# Side-chain changes in a minibinder against a pentapeptide repeat protein

The target is a pentapeptide repeat-containing protein from Bacteroidota.

Target sequence: MFSFKFDNCIMDYCTFYGTKLDKTHFIKCSLKEVDFSEANLSSSFFTESDLTGALFSNTNLQKTNFRTATNFAIDPEFNKMKEAKFNSFQLEGLLYKYGLDVE

Starting minibinder: QKIKIEIEQDGAFTEEELELIYKVLRSLAEGYKKYAKKTTGKDASVSAKLYEENGTYYAVLIVQ

Computed backbone of the complex, before any changes:
Amino acid sequence: MFSFKFDNCIMDYCTFYGTKLDKTHFIKCSLKEVDFSEANLSSSFFTESDLTGALFSNTNLQKTNFRTATNFAIDPEFNKMKEAKFNSFQLEGLLYKYGLDVE
Amino acid sequence: QKIKIEIEQDGAFTEEELELIYKVLRSLAEGYKKYAKKTTGKDASVSAKLYEENGTYYAVLIVQ
């Protein structure tokens, strides 16, 4: 089995367009404005990682763990999200396009 | 920056795995060049070195 583990990496502005990144662990990474369009991130982990401006479009996010990720904005209509894992306090990142006023 | 690459078998990458490793390393290098340009205003040369330690592969980004 083959997988990447990125630990405390600055990965801002990287492109992983169409890249096979299933079962990948991003631990304490800065992932600002990363392009994950068309990527396979199934069963991956964004542990304590900052996803500000990261792009998810037609991305496989099945079973992907966002529970400790921050600042993500993901449109569920354009991504595969079956069994994706979230913290209950972060769900507004899935609805960002509606401009909700959440307290 | 240190990237851990885990494999099931001793030391051998398939052709597909090698292509993926190089694609990821190239993306990391190009991304870091953009990061450095945005934060310092200077162009940087970035490369990656792959090495093995105790049966685990790592990549380190080298900034020059």

All structures and binding outcomes described here are computed predictions, not measurements.

## The strand edge and the phenylalanine patch

Trial 1 applies E8->W + I21->W + V24->F to the starting design, which serves as the current lead. On the binder's first strand, E8 grazes target M1; on its helix, I21 rests on target F2 and F4, and V24 on target F4, F6 and F16. Predicted binding after these changes is far worse than that of the current lead. No reliable bound arrangement emerges, possibly because two large rings cannot fit where aliphatic side chains already meet the target.

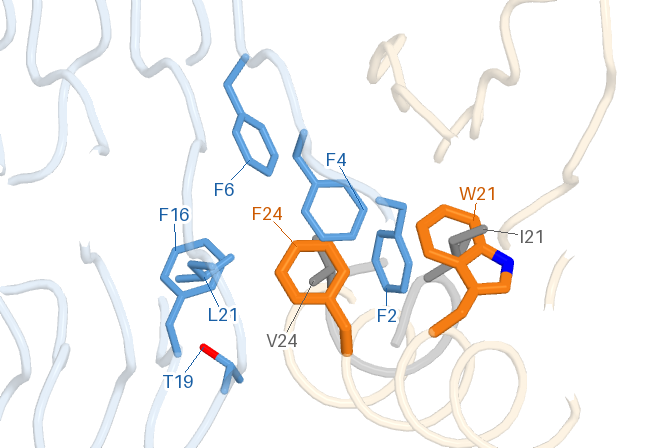
V24->F and I21->W near target F2, F4, F6 and F16, with old side chains in gray, new ones in orange and target residues in blue. The close-ups each come from a single predicted structure, whose polar contacts are dashed; the text follows the consensus of the predictions, so the two can differ.

Trial 2 makes I3->M + E8->N + E17->Q. Strand residue I3 touches target F6, E8 skims target M1, and helix residue E17 lies against target F2. Following these changes, the binder is expected to bind far more tightly, and it becomes the current lead. M3 meets target C9 and I10, while N8 pairs its backbone with target S3 and also hydrogen-bonds to that serine. Q17 stays on target F2, now joined by binder Q9. Better anchoring of the strand may explain the gain, although no change is isolated.

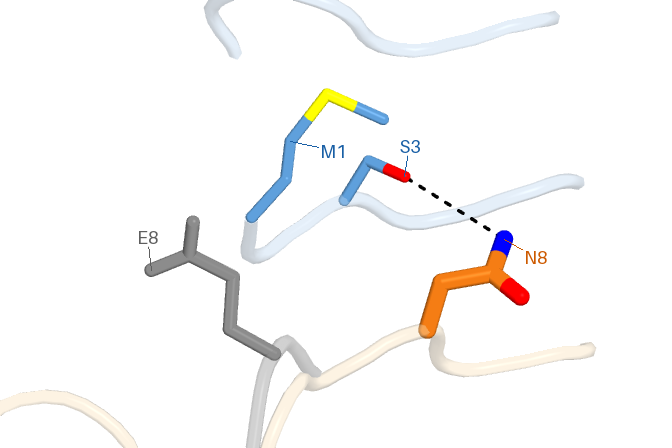
E8->N beside target M1 and S3, with the old binder superimposed on the new pose.

Trial 3 tests I5->E + Q9->H + V24->I. On the strand, I5 contacts target F6 and Q9 target F2, while V24 sits among target F4, F6 and F16. When these changes enter the current lead, modelled binding is greatly weakened. E5 and I24 keep the same partners, but H9 largely withdraws, binder N8 loses its pairing with target S3, and binder L20 leaves target F2. A carboxylate against a phenylalanine is a plausible cost, as is extra bulk at position 24.

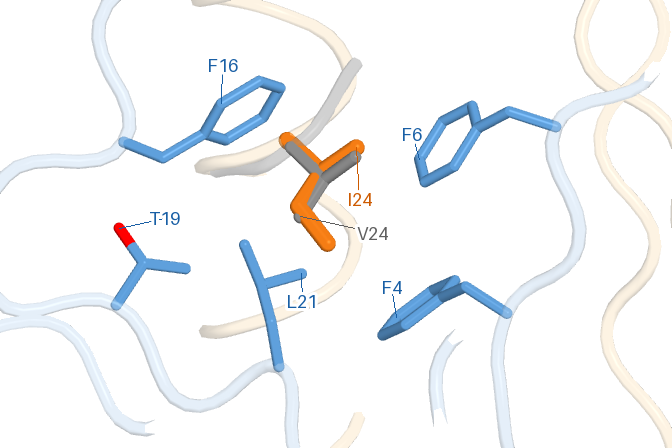
V24->I among target F4, F6 and F16.

Trial 4 combines I7->S + L20->V + G31->K. Strand residue I7 and helix residue L20 both cover target F2 and F4; G31, farther along the helix, brushes target D12, Y13 and C14. Carrying these changes, the design is predicted to be a far weaker binder than the current lead. It cannot be placed on the target with confidence, so the reasons are conjectural: the smaller side chains may leave the phenylalanines uncovered, and lysine may crowd the helix's approach.

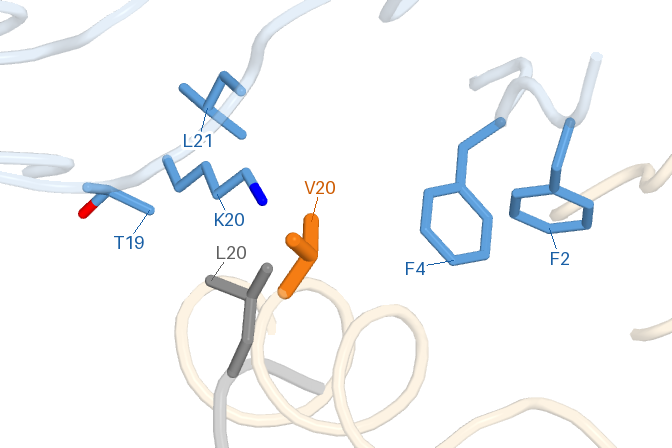
L20->V near target F2, F4, T19 and K20.

Trial 5 alters the helix with Q17->N + V24->L + K38->G. Q17 touches target F2, V24 target F4, F6 and F16, and K38 target Y13. When the changes are introduced, the computed complex is much weaker. N17 and L24 retain their partners, but G38 has none; binder L20 loses target F4, and binder K23 its hydrogen bond to target Y17, despite some gains along the strand. Every enlargement of V24 has accompanied a large loss, suggesting a site sized for valine.

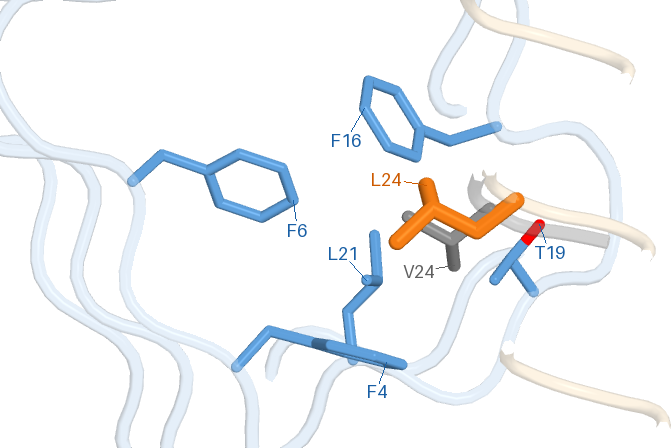
V24->L facing target F4, F6 and F16.

## The middle of the helix and the adjoining strand

Trial 6 introduces N8->D + Q9->K + L28->M. N8 hydrogen-bonds to target S3, Q9 lies on target F2, and helix residue L28 meets target F6 and M11. The resulting complex is predicted to be about as tight as with the current lead, so the changes are not kept. D8 preserves only the backbone pairing, K9 stays on target F2, and M28 adds target C9 and C14. Methionine's wider reach may offset the lost hydrogen bond, or both may matter little.

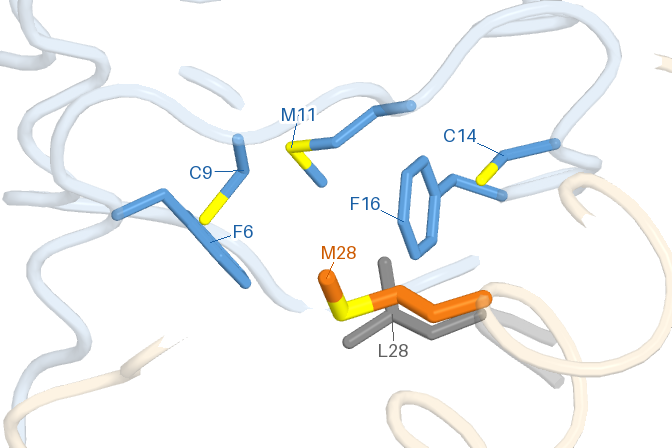
L28->M beside target F6, C9, M11 and C14.

Trial 7 makes K4->W + Q9->V + I21->M. Strand residue K4 only grazes target K5, D7 and C9; Q9 contacts target F2, and I21 target F2 and F4. Predicted binding is on par with that of the current lead, which is retained. W4 remains peripheral, V9 keeps target F2, M21 holds only target F4, and binder D10 gains backbone pairing with target M1. A large ring presumably offers little where it has no surface to bury.

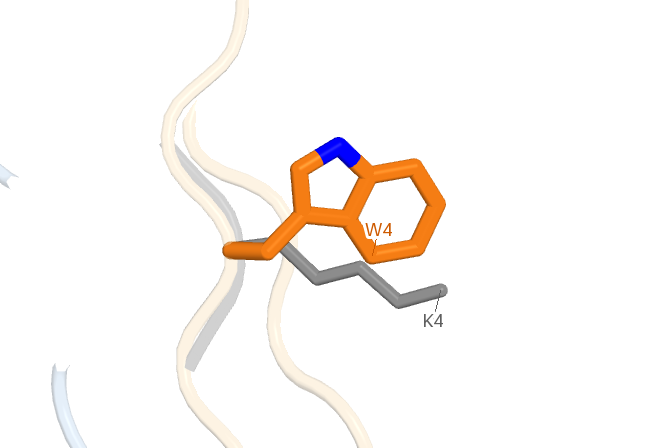
K4->W, with no target residue near enough to be drawn.

Trial 8 tests I7->Q + N8->D + L20->F. I7 and L20 share target F2 and F4, and N8 pairs with target S3. Following these changes, the binder is expected to bind far less tightly. F20 adds target T19 and K20, but Q7 scarcely reaches the target, D8 pairs with target M1 instead, and binder M3 and I5 lose their packing. The strand appears to slip, perhaps because glutamine cannot replace isoleucine as a hydrophobic anchor.

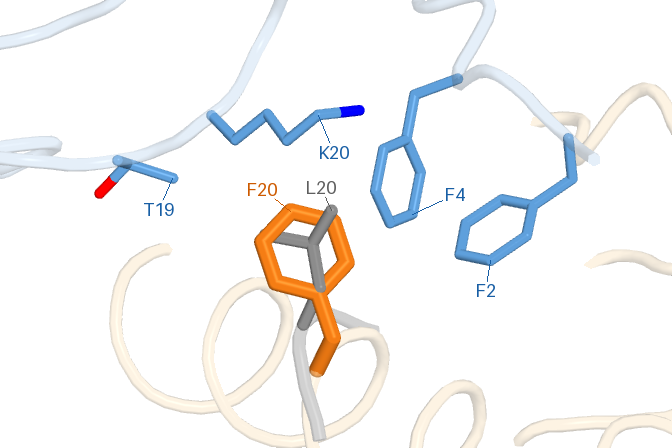
L20->F near target F2, F4, T19 and K20.

Trial 9 applies L20->F + L28->Y + Y32->T along the helix. L20 covers target F2 and F4, L28 target F6 and M11, and Y32 lightly touches target I10. With these changes in the current lead, computed binding is greatly weakened. F20 adds target K20, Y28 adds target C9 and C14, and T32 merely skims target C14. Binder M3 and Q9 meanwhile lose their packing, so the larger rings may extend the helix's contacts at the strand's expense.

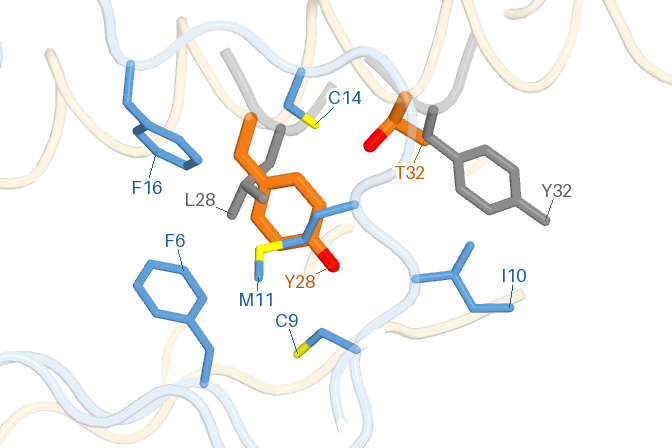
L28->Y and Y32->T near target F6, C9, I10, M11 and C14.

Trial 10 combines F13->L + L28->M + G31->A. Loop residue F13 rests on target F2, L28 on target F6 and M11, and G31 brushes target D12, Y13 and C14. Carrying these changes, the design is predicted to be a stronger binder, and it becomes the current lead. L13 keeps target F2, M28 again adds target C9 and C14, and A31 settles against target Y13 and C14, although binder S27 leaves target F16. Modest filling of space may help, but M28 brought no net gain in trial 6, so the credit belongs to the combination.

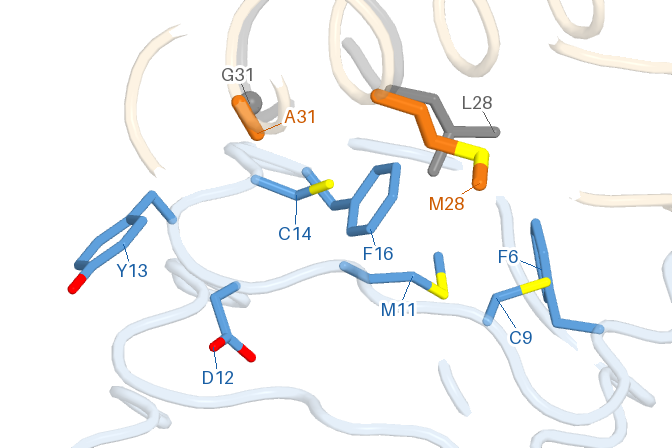
L28->M and G31->A beside target F6, C9, M11, Y13 and C14.

## The surfaces around target K5 and Y13

Trial 11 introduces E6->D + D10->W + Y35->D. Strand residue E6 pairs with and lies against target K5, loop residue D10 grazes target M1, and helix residue Y35 spans target I10, D12 and Y13. When the changes are introduced, the modelled complex is weaker. D6 gains a salt bridge to target K5, W10 finds no lasting contact, and D35 keeps only target Y13. Binder Y32, K34 and K38 also disengage, suggesting that losing the ring, or placing an acid near target D12, loosens this stretch of helix.

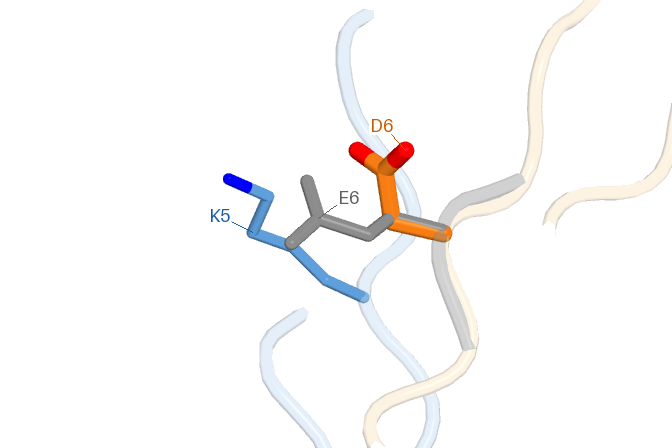
E6->D beside target K5.

Trial 12 makes E6->Q + M28->A + Y35->F. E6 pairs with target K5, M28 reaches target F6, C9, M11 and C14, and Y35 covers target I10, D12 and Y13. The complex bearing these changes is expected to be looser than with the current lead. Q6 preserves its contacts, but A28 only brushes target C14, F35 holds only target I10, and binder A31 and K34 leave target Y13. A cavity at position 28 and the missing tyrosine hydroxyl could each contribute.

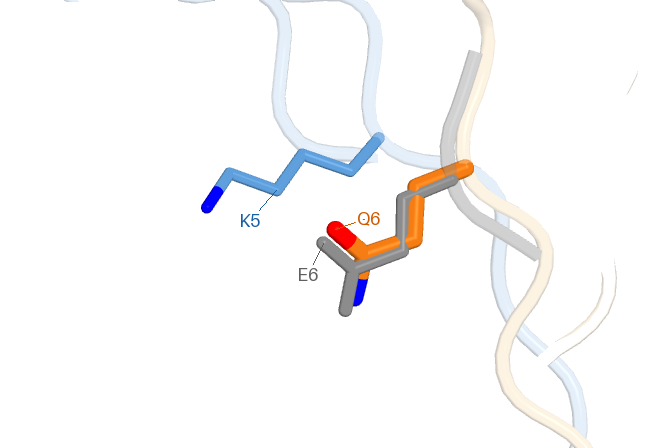
E6->Q beside target K5.

Trial 13 tests D10->L + S27->I + K38->I. D10 skims target M1; on the helix, S27 hydrogen-bonds to the backbone of target T15 and K38 leans on target Y13. Computed binding is about equal to that of the current lead, which stays in place. L10 remains marginal, I38 keeps target Y13, and I27 exchanges the hydrogen bond for packing against target C14, T15 and F16. The added nonpolar contact may roughly repay the lost polar one.

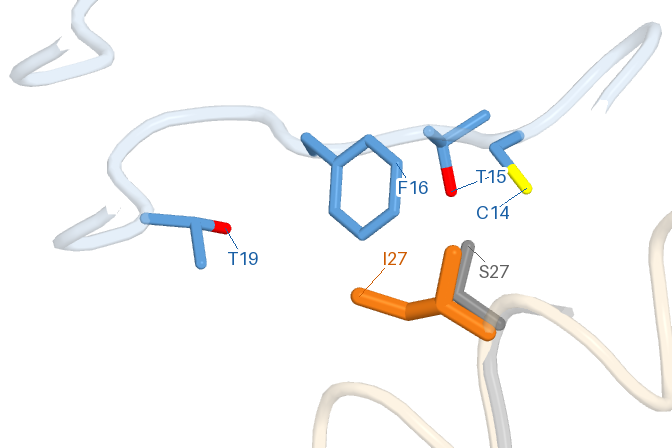
S27->I near target C14, T15 and F16.

Trial 14 changes consecutive strand residues with E6->W + I7->N + N8->Y. E6 and N8 pair with target K5 and S3, respectively, and I7 lies on target F2 and F4. Following these changes, the binder is predicted to bind far less tightly. W6 now pairs with target S3, N7 leaves the phenylalanines, and Y8 rests on target M1 without backbone pairing. As in trial 8, a polar residue at position 7 accompanies a shifted strand, suggesting that isoleucine helps set the register.

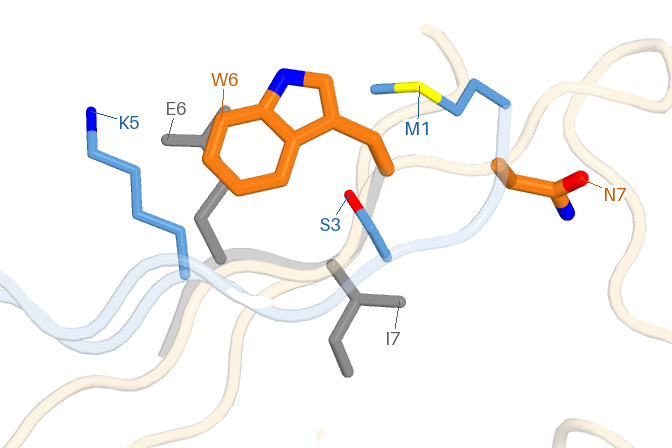
E6->W and I7->N near target M1, S3 and K5, with the old binder superimposed on the new pose.

Trial 15 applies I5->L + Q17->N + Y35->K. I5 touches target F6, Q17 target F2, and Y35 target I10, D12 and Y13. When these changes enter the current lead, predicted binding is weakened. L5 adds target F4, N17 keeps target F2, and K35 forms a salt bridge with target D12 while staying on target Y13. However, binder positions 32 and 35 both lose target I10, and binder L13 loses target F2. The charge pair apparently does not compensate for the lost packing.

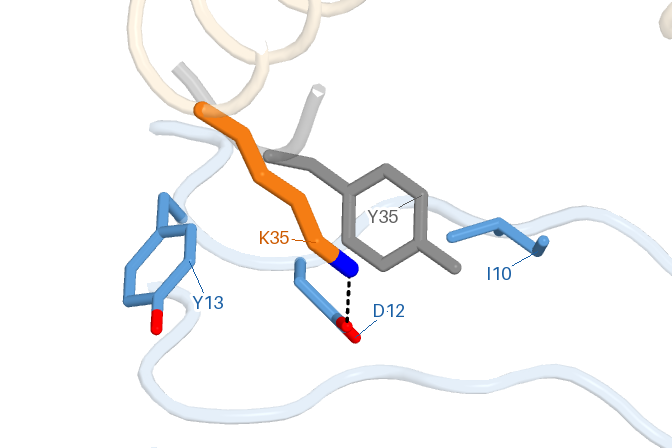
Y35->K beside target I10, D12 and Y13.

Trial 16 combines E6->D + A29->S + A31->G. E6 pairs with target K5, helix residue A29 has no persistent target contact, and A31 touches target Y13 and C14. Carrying these changes, the design is expected to bind much like the current lead, and it is not adopted. D6 again forms a salt bridge with target K5, S29 stays clear, G31 makes only glancing contact, and binder S27 regains target F16. Either the methyl group of A31 contributes little, or these gains mask its removal.

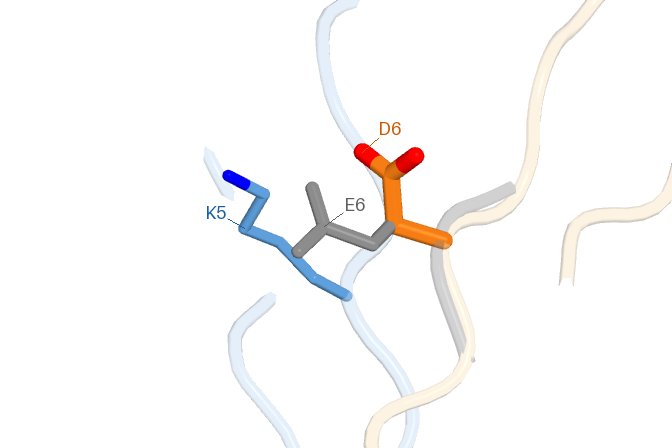
E6->D next to target K5.

## The borders of the phenylalanine patch

Trial 17 introduces Q9->W + I21->V + S27->M. Q9 contacts target F2, I21 target F2 and F4, and S27 the backbone of target T15. When the changes are introduced, the computed complex is much weaker. W9 and V21 keep their partners, M27 trades the hydrogen bond for contact with target F16, and binder A31 leaves target Y13. The contacts do not explain so large a loss, particularly as trial 13 tolerated a similar trade.

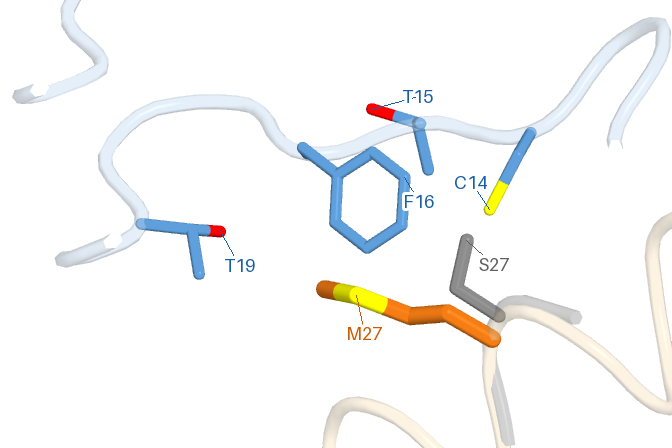
S27->M near target C14, T15 and F16.

Trial 18 makes I7->K + D10->N + I21->K. I7 and I21 both press against target F2 and F4, whereas D10 only grazes target M1. The complex bearing these changes is predicted to be far looser than with the current lead. No dependable binding mode is found. The probable cause is the cost of burying charged lysines in a nonpolar patch that offers them no countercharge.

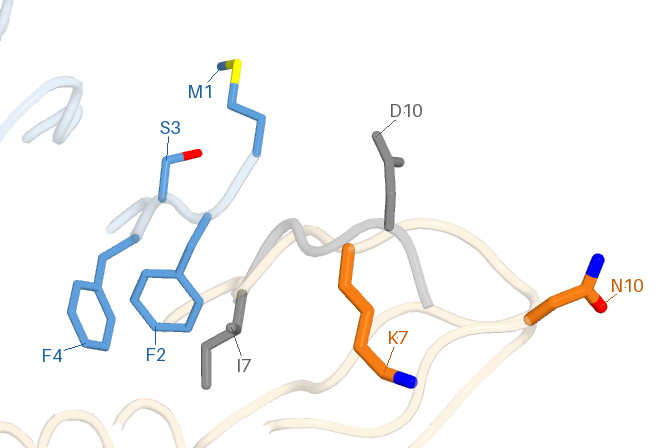
I7->K and D10->N near target M1, F2, S3 and F4, with the variant superimposed on the earlier design's pose.

Trial 19 tests L20->M + K23->R + Y32->T on the helix. L20 covers target F2 and F4, K23 hydrogen-bonds to target T19 and the backbone of target Y17, and Y32 rests on target I10. Modelled binding is worse than that of the current lead. M20 adds target K20, but R23 loses the bond to target T19, T32 loses steady contact, and binder Y35 leaves target D12. Arginine may fit the polar site less well, and threonine is probably too short to replace tyrosine.

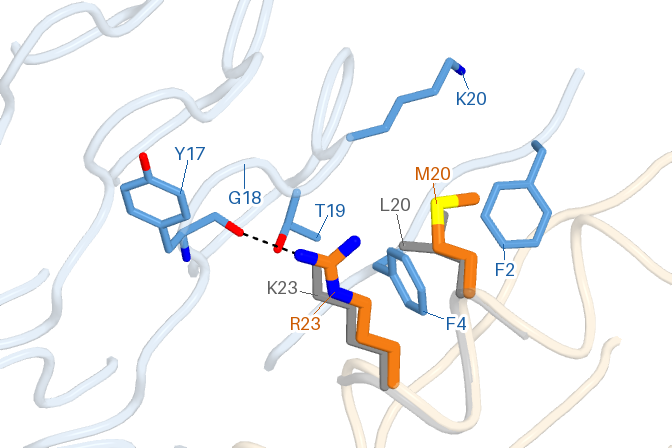
L20->M and K23->R near target F2, F4, Y17, T19 and K20.

## The interface as a whole

The best design overall comes from trial 10 and carries I3->M + E8->N + F13->L + E17->Q + L28->M + G31->A. Its interface is modelled with confidence, and its predicted binding is far better than that of the starting design.

Final minibinder: QKMKIEINQDGALTEEQLELIYKVLRSMAEAYKKYAKKTTGKDASVSAKLYEENGTYYAVLIVQ

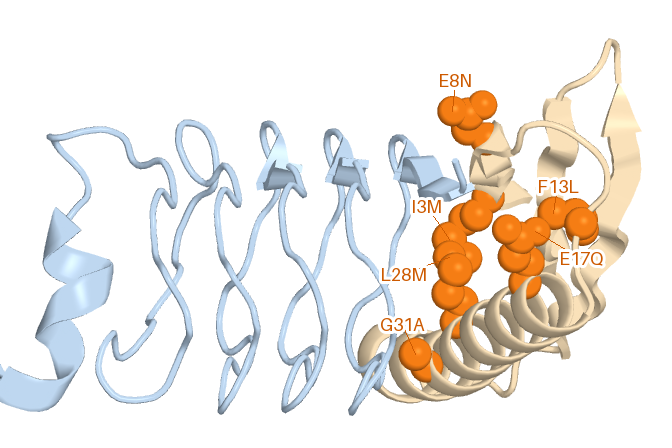
The whole final complex, with the target in pale blue, the binder in pale orange and side chains that differ from the start as orange spheres.

The predictions favor a binder that pairs a strand with the target's edge while covering target F2, F4, F6 and F16 with aliphatic side chains. Because every trial combines changes, the preferences at single positions are inferences. The core appears to need isoleucine at binder position 7, leucine at 20, valine at 24, and isoleucine or methionine at 21, supported by I5. Binder E6 and N8 pair through their backbones with target K5 and S3, and either position can accept aspartate, while binder M3 extends the strand's contact to target C9 and I10.

Along the binder's helix, the predictions favor methionine or leucine at 28, a small residue at 31, lysine at 23 for hydrogen bonds to target Y17 and T19, and tyrosines at 32 and 35 over the target loop from I10 to Y13. Binder positions 4, 9, 10, 27, 29 and 38 tolerate at least some substitutions. The changes to avoid are polar or charged residues at 5, 7 and 21, enlargement of V24, aromatic rings at 20, 21 or 28, and truncation of M28 or the two tyrosines. An added salt bridge or broader local contact is not expected to improve binding if the strand or helix loses its packing elsewhere.